Researcher: The target is tripeptide aminopeptidase from Klebsiella pneumoniae: MDKLLERFLQYVSLDTQSKPGVRQVPSTEGQWKLLRLLQAQLEEMGLVKVTLSEKGTVMGTLPANVEGDIPAIGFISHVDTSPDFSGKNVNPQIVENYRGGDIALGIGDEVLSPVMFPVLHQLLGQTLITTDGKTLLGADDKAGIAEIMTALATLQAKNIPHGDIRVAFTPDEEVGKGAKHFDVEAFDAPLGLYRRRRRGSANWSLKTSTPPR

The starting antibody Fv, with heavy (HC) and light (LC) chains each numbered sequentially, is: VH: DVQLQESGPSLVKPSQTLSLTCSVTGDSISIGPWSWIRKFPGNRLEYMGYVNRDGDTYYNPSLKSRISITRDTSKNQYYLDLNSVTTEDTATYYCANFGLDYWGQGTLVTVSA VL: DIVLTQSPATLSVTPGNSVSLSCRASQSDYDLLHWYQQKSHESPRLLIKYDFFVHSGIPSRFSGSGSGTDFTLSINSVETEDFGMYFCQQRDSRLRTFGGGTKLEIK

This is the structural model for those sequences.
Amino acid sequence: MDKLLERFLQYVSLDTQSKPGVRQVPSTEGQWKLLRLLQAQLEEMGLVKVTLSEKGTVMGTLPANVEGDIPAIGFISHVDTSPDFSGKNVNPQIVENYRGGDIALGIGDEVLSPVMFPVLHQLLGQTLITTDGKTLLGADDKAGIAEIMTALATLQAKNIPHGDIRVAFTPDEEVGKGAKHFDVEAFDAPLGLYRRRRRGSANWSLKTSTPPR
Amino acid sequence: DVQLQESGPSLVKPSQTLSLTCSVTGDSISIGPWSWIRKFPGNRLEYMGYVNRDGDTYYNPSLKSRISITRDTSKNQYYLDLNSVTTEDTATYYCANFGLDYWGQGTLVTVSA
Amino acid sequence: DIVLTQSPATLSVTPGNSVSLSCRASQSDYDLLHWYQQKSHESPRLLIKYDFFVHSGIPSRFSGSGSGTDFTLSINSVETEDFGMYFCQQRDSRLRTFGGGTKLEIK
């Protein structure tokens, strides 16, 4: 099992559902558990200036491994899942070597069909991760979290040249509080790939910026 | 496979400095922080501190004025110095990575006149 | 500082039976708890990290549970190689503290 998948499964196993109408940030205790886990994992990777704020924002820096005046790159993701569905007792289903056809979701009669979701035709032979049809998997944005953490580990293990990389993990994005307590000046990442919300789904890509001339 | 090995004296006199070396193979000490832990007679474990890249070190407040942890990435080694030792510093000393999932075999250091 | 209190200090068990080892923290459950095994003349071995996650290569008979200030290491169907000392360990962002240990011995 590759490290990206291992991290994703670890993060989805934690119930981080946010709650609307709560003054407290993070709005739920489950978010604290994932935030502290991420803080610990960043520290274990040797990131510096790793902090967890009173309002539940984790930040850290992977220092540049090259000389020069290279602008920092920032990656941001949120830890919470939608309040609309339970994130408790998530039971991910792994479908290895997808051969086409319907994918049964857990014990119920719910299926993912290529007729309804033609993108499945492009996934033949791939390993897929689905829910059991009863809980929210939390791919938005626990997949983004797993991608960021795996990228940090890969950059270090392969000694890939990079400038300063800032990372942040924030609470309560799904209830409209994601940017409210985020300290943009402390993050200090003028160039970077930021997670952006898209209609109907979260989309994410990981890139390093080319330094400006 | 990451392996850690402690080395240094097994006997140190009171008021001297205890100096230990941890040699690491199978991983680079330039990646992530690296730890020292000790186990006293009676099975009490104490985290002593870590060393990471440039300026990012931590020492247990109970040891802060006496402890120094340094590294030499060219040798893939890191070091413990504990100043002004007393018989209460008699313990088995371990090096370990920051996550404490890889430990050295430990070295018993006795502080005795 | 967080104090971890492990109980019982010694636990005698017949191989094949199941046991639970207790660790109580003096403060909040926001800190992450790990469990270690140490046999005579060996280094500590990580069993469970982050409360629940079984470390790579650890037999499935080991599991962690708990929340708040109360944490449990469970060993289903104890085997003879399981006898030894068990420590819980919590971490702040920097400082780690260990419990006093539970000795698991053959009955």
């Amino acid at each position: 099992m590759d490290k990206l998948l291992e991290r994703f499964l670890q993060y989805v196993s934690l119930d981080t559902q946010s709650k609307p109408g709560v003054r407290q940030v993070p709005s739920t205790e489950g978010q604290w558990k994932l935030l502290r886990l991420l803080q610990a994992q960043l520290e274990e990777m040797g990131l510096v200036k790793v902090t967890l704020s009173e309002k539940g924002t984790v930040m850290g820096t992977l220092p540049a491994n090259v000389e020069g005046d290279i602008p920092a790159i920032g990656f941001i993701s949120h830890v919470d899942t939608s309040p609309d569905f339970s994130g408790k007792n998530v039971n991910p289903q792994i479908v290895e070597n997808y051969r086409g056809g319907d994918i049964a979701l857990g014990i119920g009669d719910e299926v993912l069909s290529p007729v309804m979701f033609p993108v499945l035709h492009q996934l033949l032979g791939q390993t897929l991760i689905t829910t059991d049809g009863k809980t929210l998997l939390g791919a938005d944005d626990k997949a983004g979290i797993a991608e960021i953490m795996t990228a940090l580990a890969t950059l270090q293990a392969k000694n890939i040249p990079h400038g300063d990389i800032r990372v942040a993990f924030t609470p309560d994005e799904e209830v409209g509080k994601g940017a409210k307590h985020f300290d943009v000046e402390a993050f200090d990442a003028p160039l970077g790939l930021y997670r952006r919300r898209r209609r109907g789904s979260a989309n994410w890509s990981l890139k390093t910026s080319t330094p400006p001339r | 496979d990451v392996q850690l090995q402690e080395s240094g004296p097994s006997l140190v006199k009171p008021s001297q400095t205890l100096s230990l070396t941890c040699s690491v193979t199978g991983d680079s000490i330039s990646i992530g922080p690296w730890s020292w832990i000790r186990k006293f007679p009676g099975n009490r474990l104490e985290y002593m501190g870590y060393v990471n890249r440039d300026g990012d070190t931590y020492y247990n407040p109970s040891l802060k004025s006496r402890i120094s942890i340094t590294r030499d990435t060219s040798k893939n080694q890191y070091y413990l110095d504990l100043n002004s030792v007393t018989t209460e510093d008699t313990a088995t000393y371990y090096c370990a990575n920051f996550g404490l999932d890889y430990w050295g075999q430990g070295t018993l250091v006795t502080v005795s006149a | 500082d967080i104090v971890l209190t492990q109980s019982p200090a010694t636990l005698s068990v017949t191989p094949g039976n199941s046991v639970s080892l207790s660790c109580r923290a003096s403060q909040s459950d926001y800190d992450l708890l790990h469990w270690y095994q140490q046999k005579s003349h060996e280094s500590p071995r990580l069993l469970i990290k982050y409360d629940f996650f079984v470390h790579s290569g650890i037999p499935s008979r080991f599991s962690g549970s708990g929340s708040g200030t109360d944490f449990t290491l469970s060993i289903n169907s104890v085997e003879t190689e399981d006898f030894g000392m068990y420590f819980c360990q919590q971490r702040d962002s920097r400082l780690r503290t260990f419990g006093g240990g539970t000795k698991l011995e053959i009955k």

Modeller: All structures and binding outcomes here are computed predictions, not experimental measurements.

Researcher: What happens with HC Ile29 to Val in CDR-H1 and LC Tyr30 to His in CDR-L1?

Modeller: Predicted affinity rises, and both substitutions are carried forward. Neither Ile nor Val at HC 29 keeps contact with the target. LC Tyr30 lies against target Glu29, Trp32 and Arg36, with hydrogen bonds to Glu29 and Arg36, whereas the smaller His makes no lasting contact here. The contacts don't explain the gain.

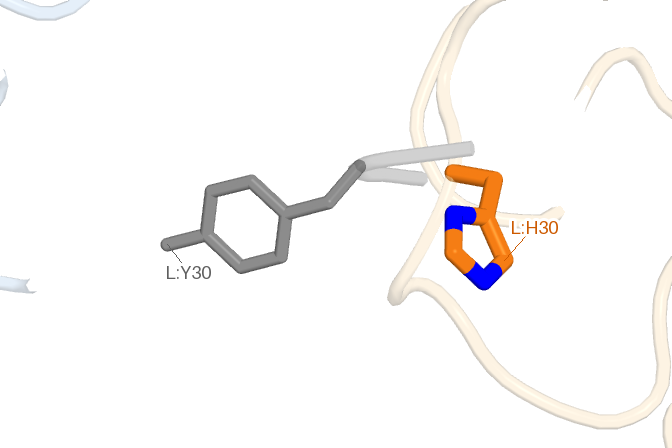
LC Tyr30 to His, with the old binder overlaid on the new pose, the old side chain gray and the new orange; no target residue, otherwise blue, is near enough to appear. Throughout, dashed lines are the polar contacts of just the one model drawn; the text goes by what most predictions agree on, which may be fewer bonds.

Researcher: What about HC Arg53 to Phe in CDR-H2, with LC Tyr50 to Leu in CDR-L2?

Modeller: This variant is predicted to bind far more weakly than the best design so far, and it cannot be placed reliably. HC Arg53 touches target Pro63 and hydrogen-bonds to Gln156. LC Tyr50 rests on target Leu37 and Gln41 and hydrogen-bonds to Glu44. Neither replacement side chain can hydrogen-bond, a plausible cause, though their shares are unclear.

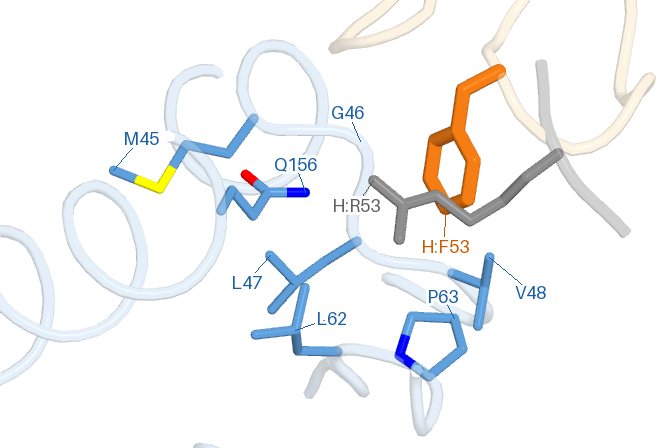
HC Arg53 to Phe, near target Val48, Pro63 and Gln156.

Researcher: Suppose we combine LC Asp31 to Ala in CDR-L1 with LC Tyr50 to Ser and Phe53 to Tyr in CDR-L2.

Modeller: That is expected to hurt. Ala31 gives up the salt bridge to target Arg36. Ser50 only grazes target Leu37 and loses the bond to Glu44. Where Phe53 sits against target Gln10, Leu14 and Leu37, Tyr merely brushes Gln10, Ser13 and Leu14. New contacts elsewhere apparently don't compensate.

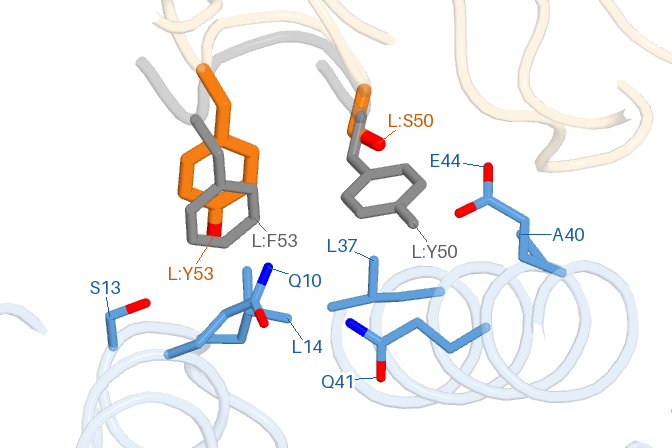
LC Phe53 to Tyr and Tyr50 to Ser, near target Gln10, Leu14, Leu37 and Glu44.

Researcher: And HC Phe98 to Tyr in CDR-H3, with LC Asp31 to Gly?

Modeller: Predicted affinity falls. HC Tyr98 keeps Phe's contacts with target Glu43 and Glu44 and adds a hydrogen bond to Glu43. But LC Gly31 forfeits the salt bridge to target Arg36, and LC Leu32 slips off target Leu37. These light-chain losses may outweigh the added bond.

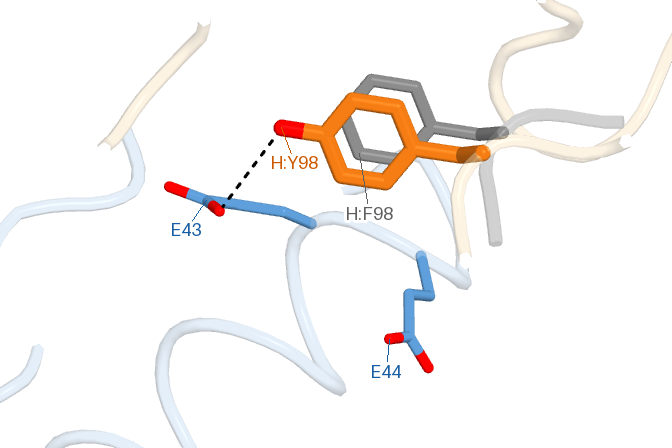
HC Phe98 to Tyr, beside target Glu43 and Glu44.

Researcher: How do HC Asn52 to Tyr and Asp56 to Trp in CDR-H2 fare, with LC Asp51 to Tyr in CDR-L2?

Modeller: They are predicted to impair binding severely, leaving no dependable pose. HC Asn52 hydrogen-bonds to the backbone of target Gly46, HC Asp56 skims target Leu47 and Val48, and LC Asp51 pairs with target Lys33. The large rings may crowd these sites, and Tyr cannot replace the charge facing Lys33.

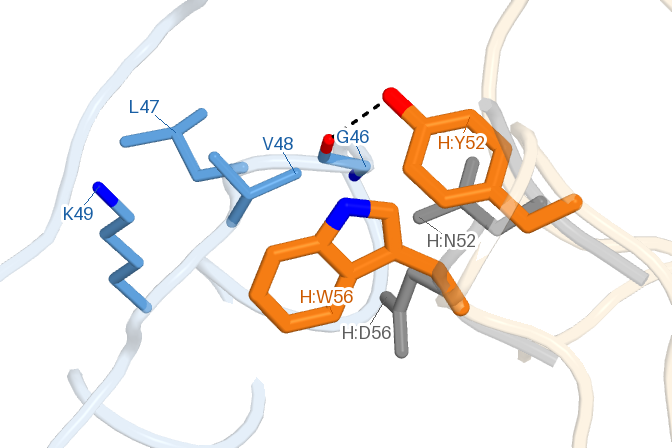
HC Asn52 to Tyr and Asp56 to Trp, near target Gly46, Leu47 and Val48.

Researcher: What of HC Gly99 to Asp in CDR-H3, LC Phe53 to Ser, and LC Arg91 to Met in CDR-L3?

Modeller: Predicted affinity drops sharply, and the pose becomes uncertain. LC Arg91 forms salt bridges with target Glu43 and Glu44 and bonds to the Ala40 backbone, which Met's side chain cannot do. HC Gly99 lies near target Glu44, so Asp could add repulsion. LC Ser53 also lacks the ring that covers target Leu14 and Leu37. Any of these could contribute.

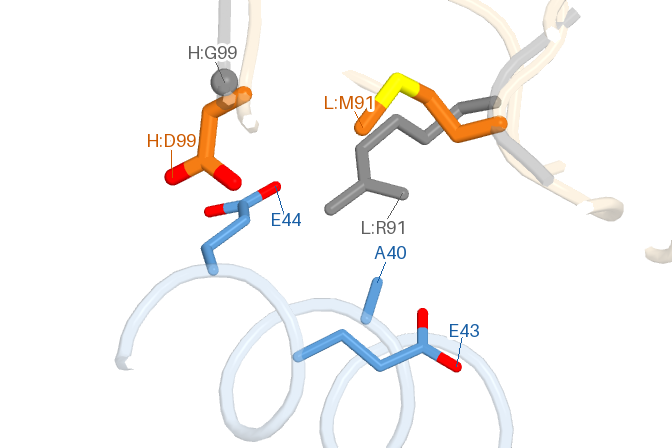
LC Arg91 to Met and HC Gly99 to Asp, overlaid on the earlier design's pose near target Ala40, Glu43 and Glu44.

Researcher: What does HC Pro33 to Glu, in CDR-H1, do alone?

Modeller: It is expected to hurt badly, and no trustworthy pose emerges. Pro33 nestles against target Glu44 and Gly46. Its ring restricts the backbone, so replacing it may disturb the loop, and a negative charge near the target's glutamates could add to the cost.

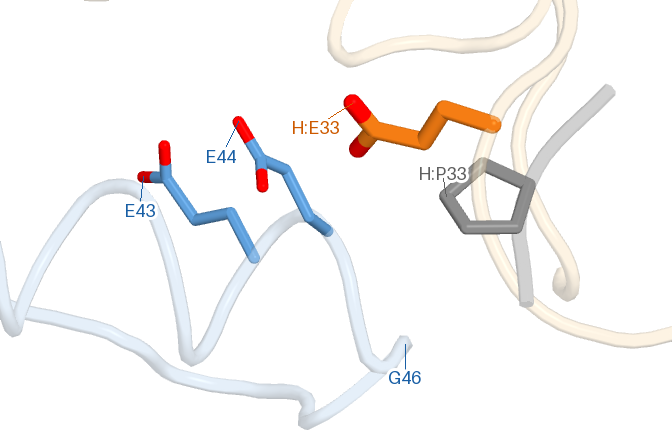
HC Pro33 to Glu, near target Glu43, Glu44 and Gly46.

Researcher: And its neighbour, HC Gly32 to Arg?

Modeller: This variant is predicted to bind more tightly and becomes the best design so far. Gly32 hardly reaches target Met45 and Gly46, while Arg hydrogen-bonds to the Met45 backbone. Met45 ends a helix, where exposed carbonyls generally welcome a positive donor. That may explain the gain, even though HC Asn52 loses its bond to target Gly46.

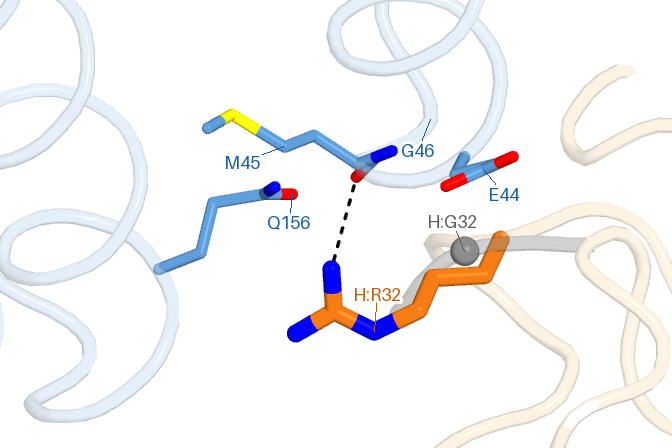
HC Gly32 to Arg, near target Met45, Gly46 and Gln156.

Researcher: What about LC Leu32 to Glu in CDR-L1, with LC Tyr50 to Asp and Phe53 to Asp?

Modeller: Predicted binding is much weaker, with no credible placement. Leu32 leans on target Arg36, while the two rings cover target Leu14, Leu37, Ala40 and neighbouring glutamines. Carboxylates are costly to bury against such nonpolar residues, and Asp50 would face target Glu44, where Tyr makes a hydrogen bond. Both effects probably contribute.

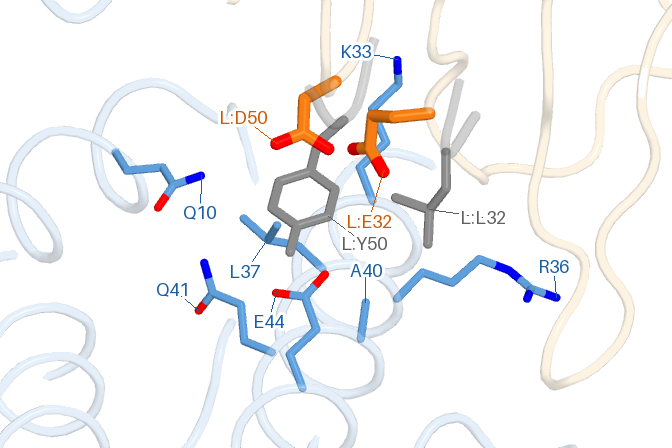
LC Tyr50 to Asp and Leu32 to Glu, near target Arg36, Leu37 and Glu44.

Researcher: How does HC Pro33 to Val compare?

Modeller: It is predicted to impair binding greatly, again without a reliable pose. Pro33 now has only glancing contact with target Glu43 and Gly46, so lost contacts explain little. Since both neutral Val and charged Glu fare poorly, proline's effect on loop shape is a likelier reason than charge.

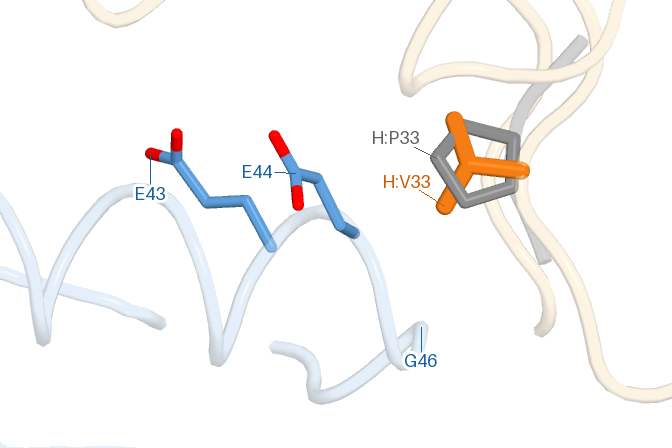
HC Pro33 to Val, near target Glu43, Glu44 and Gly46.

Researcher: Take HC Phe98 to Tyr, with LC Phe52 to Lys in CDR-L2 and LC Arg94 to His in CDR-L3.

Modeller: Together they are expected to help, and all three are kept. HC Tyr98 again adds a hydrogen bond to target Glu43. LC 52 trades contact with target Leu14 for a bond to the Ser13 backbone, while neither residue at LC 94 engages the target. No substitution can take sole credit, but the result suggests LC Gly31 was the liability in the earlier Tyr98 variant.

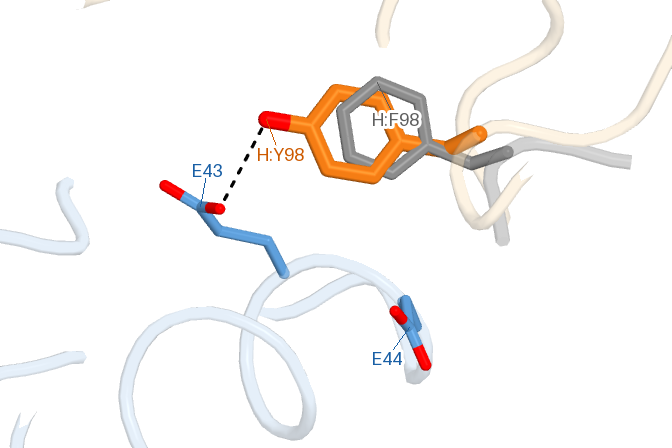
HC Phe98 to Tyr, beside target Glu43 and Glu44.

Researcher: What follows from HC Tyr98 to Lys with LC Tyr50 to Val?

Modeller: Predicted affinity falls steeply. HC Lys98 does form a salt bridge with target Glu43, and LC Val50 touches target Gln10, Leu14 and Leu37. However, Val loses Tyr's contact with target Gln41 and its bond to Glu44, and several other contacts shift. Charge pairing apparently cannot make up for removing both rings.

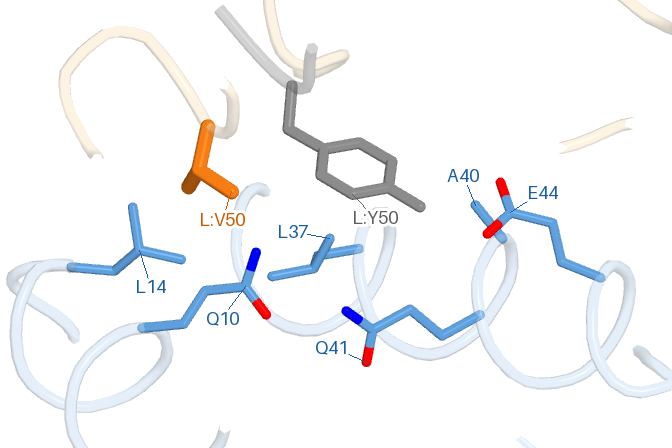
LC Tyr50 to Val, near target Leu14, Leu37, Gln41 and Glu44.

Researcher: And LC Phe53 to Gly by itself?

Modeller: The variant is predicted to bind more weakly. Gly makes none of Phe's contacts with target Gln10, Leu14 and Leu37, and LC Asp31 switches its salt bridge from target Arg36 to Lys33. As a lone substitution, it suggests that the ring matters, probably by covering those leucines.

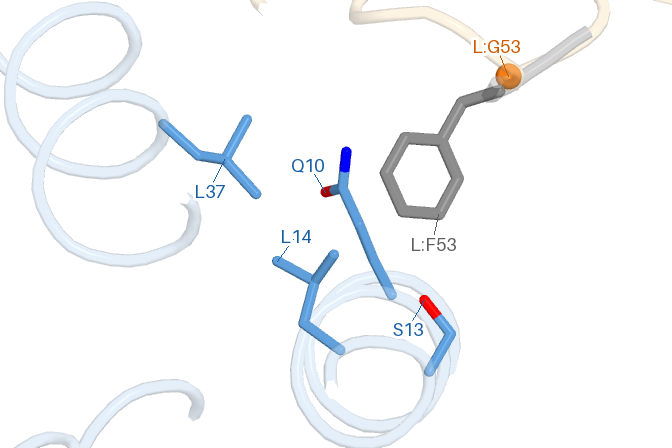
LC Phe53 to Gly, near target Gln10, Leu14 and Leu37.

Researcher: What about HC Arg32 to Trp with LC Asp29 to Phe in CDR-L1?

Modeller: The pair is expected to hurt considerably. HC Trp32 rests against target Met45 and Gln156 but loses the backbone hydrogen bond. LC Phe29 loses Asp's salt bridge and backbone bond to target Arg36, and LC Asp31 loses its bridge there too. These sites seem to prefer polar partners to bulk.

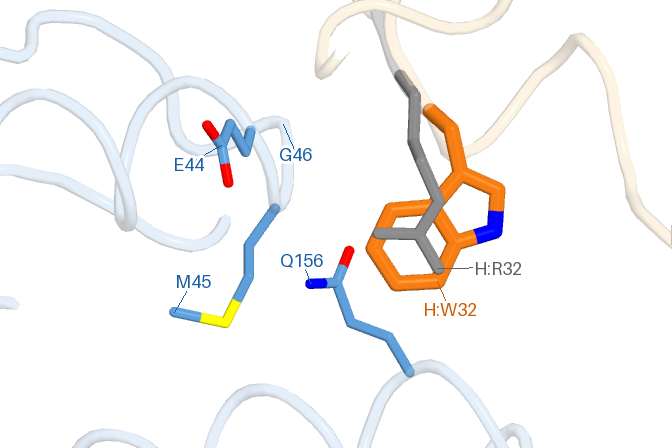
HC Arg32 to Trp, near target Met45 and Gln156.

Researcher: Which design is best overall?

Modeller: It carries HC Ile29 to Val, Gly32 to Arg and Phe98 to Tyr, plus LC Tyr30 to His, Phe52 to Lys and Arg94 to His. It is predicted to bind far more tightly than the start, with a confidently modelled interface: VH: DVQLQESGPSLVKPSQTLSLTCSVTGDSVSIRPWSWIRKFPGNRLEYMGYVNRDGDTYYNPSLKSRISITRDTSKNQYYLDLNSVTTEDTATYYCANYGLDYWGQGTLVTVSA VL: DIVLTQSPATLSVTPGNSVSLSCRASQSDHDLLHWYQQKSHESPRLLIKYDKFVHSGIPSRFSGSGSGTDFTLSINSVETEDFGMYFCQQRDSHLRTFGGGTKLEIK

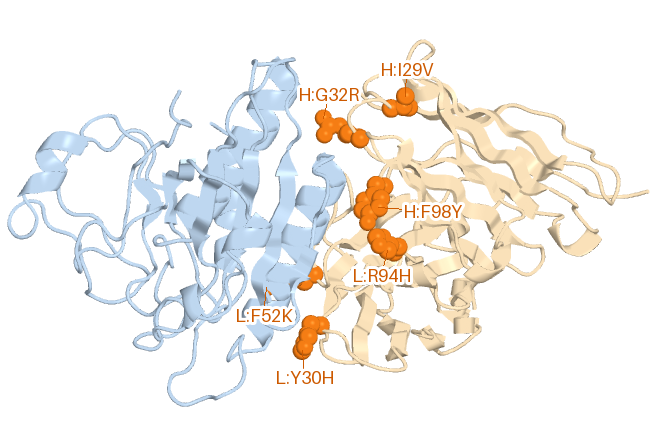
The final complex, with the target pale blue, the binder pale orange and the changed side chains as orange spheres.

Researcher: So what does this target want from a binder?

Modeller: The predictions favor aromatic cover for target Leu14 and Leu37, supplied by LC Phe53 and Tyr50, with Tyr50 also bonding to Glu44. Around this patch, they favor complementary charges: LC Asp29 and Asp31 for target Arg36, LC Asp51 for Lys33, and LC Arg91 and framework Lys49 for Glu43 and Glu44. Hydrogen-bond donors complete the interface: HC Tyr98 for target Glu43, HC Arg32 and Arg53 for the Met45 and Gly46 backbone, and LC Lys52 for the Ser13 backbone.

They disfavor replacing HC Pro33 or removing the LC Phe53 ring. With less certainty, since these changes come in combination, they also disfavor shrinking LC Tyr50, putting acids against the leucine patch, crowding CDR-H2 with large rings, and removing the charged partners of target Arg36 and Glu43.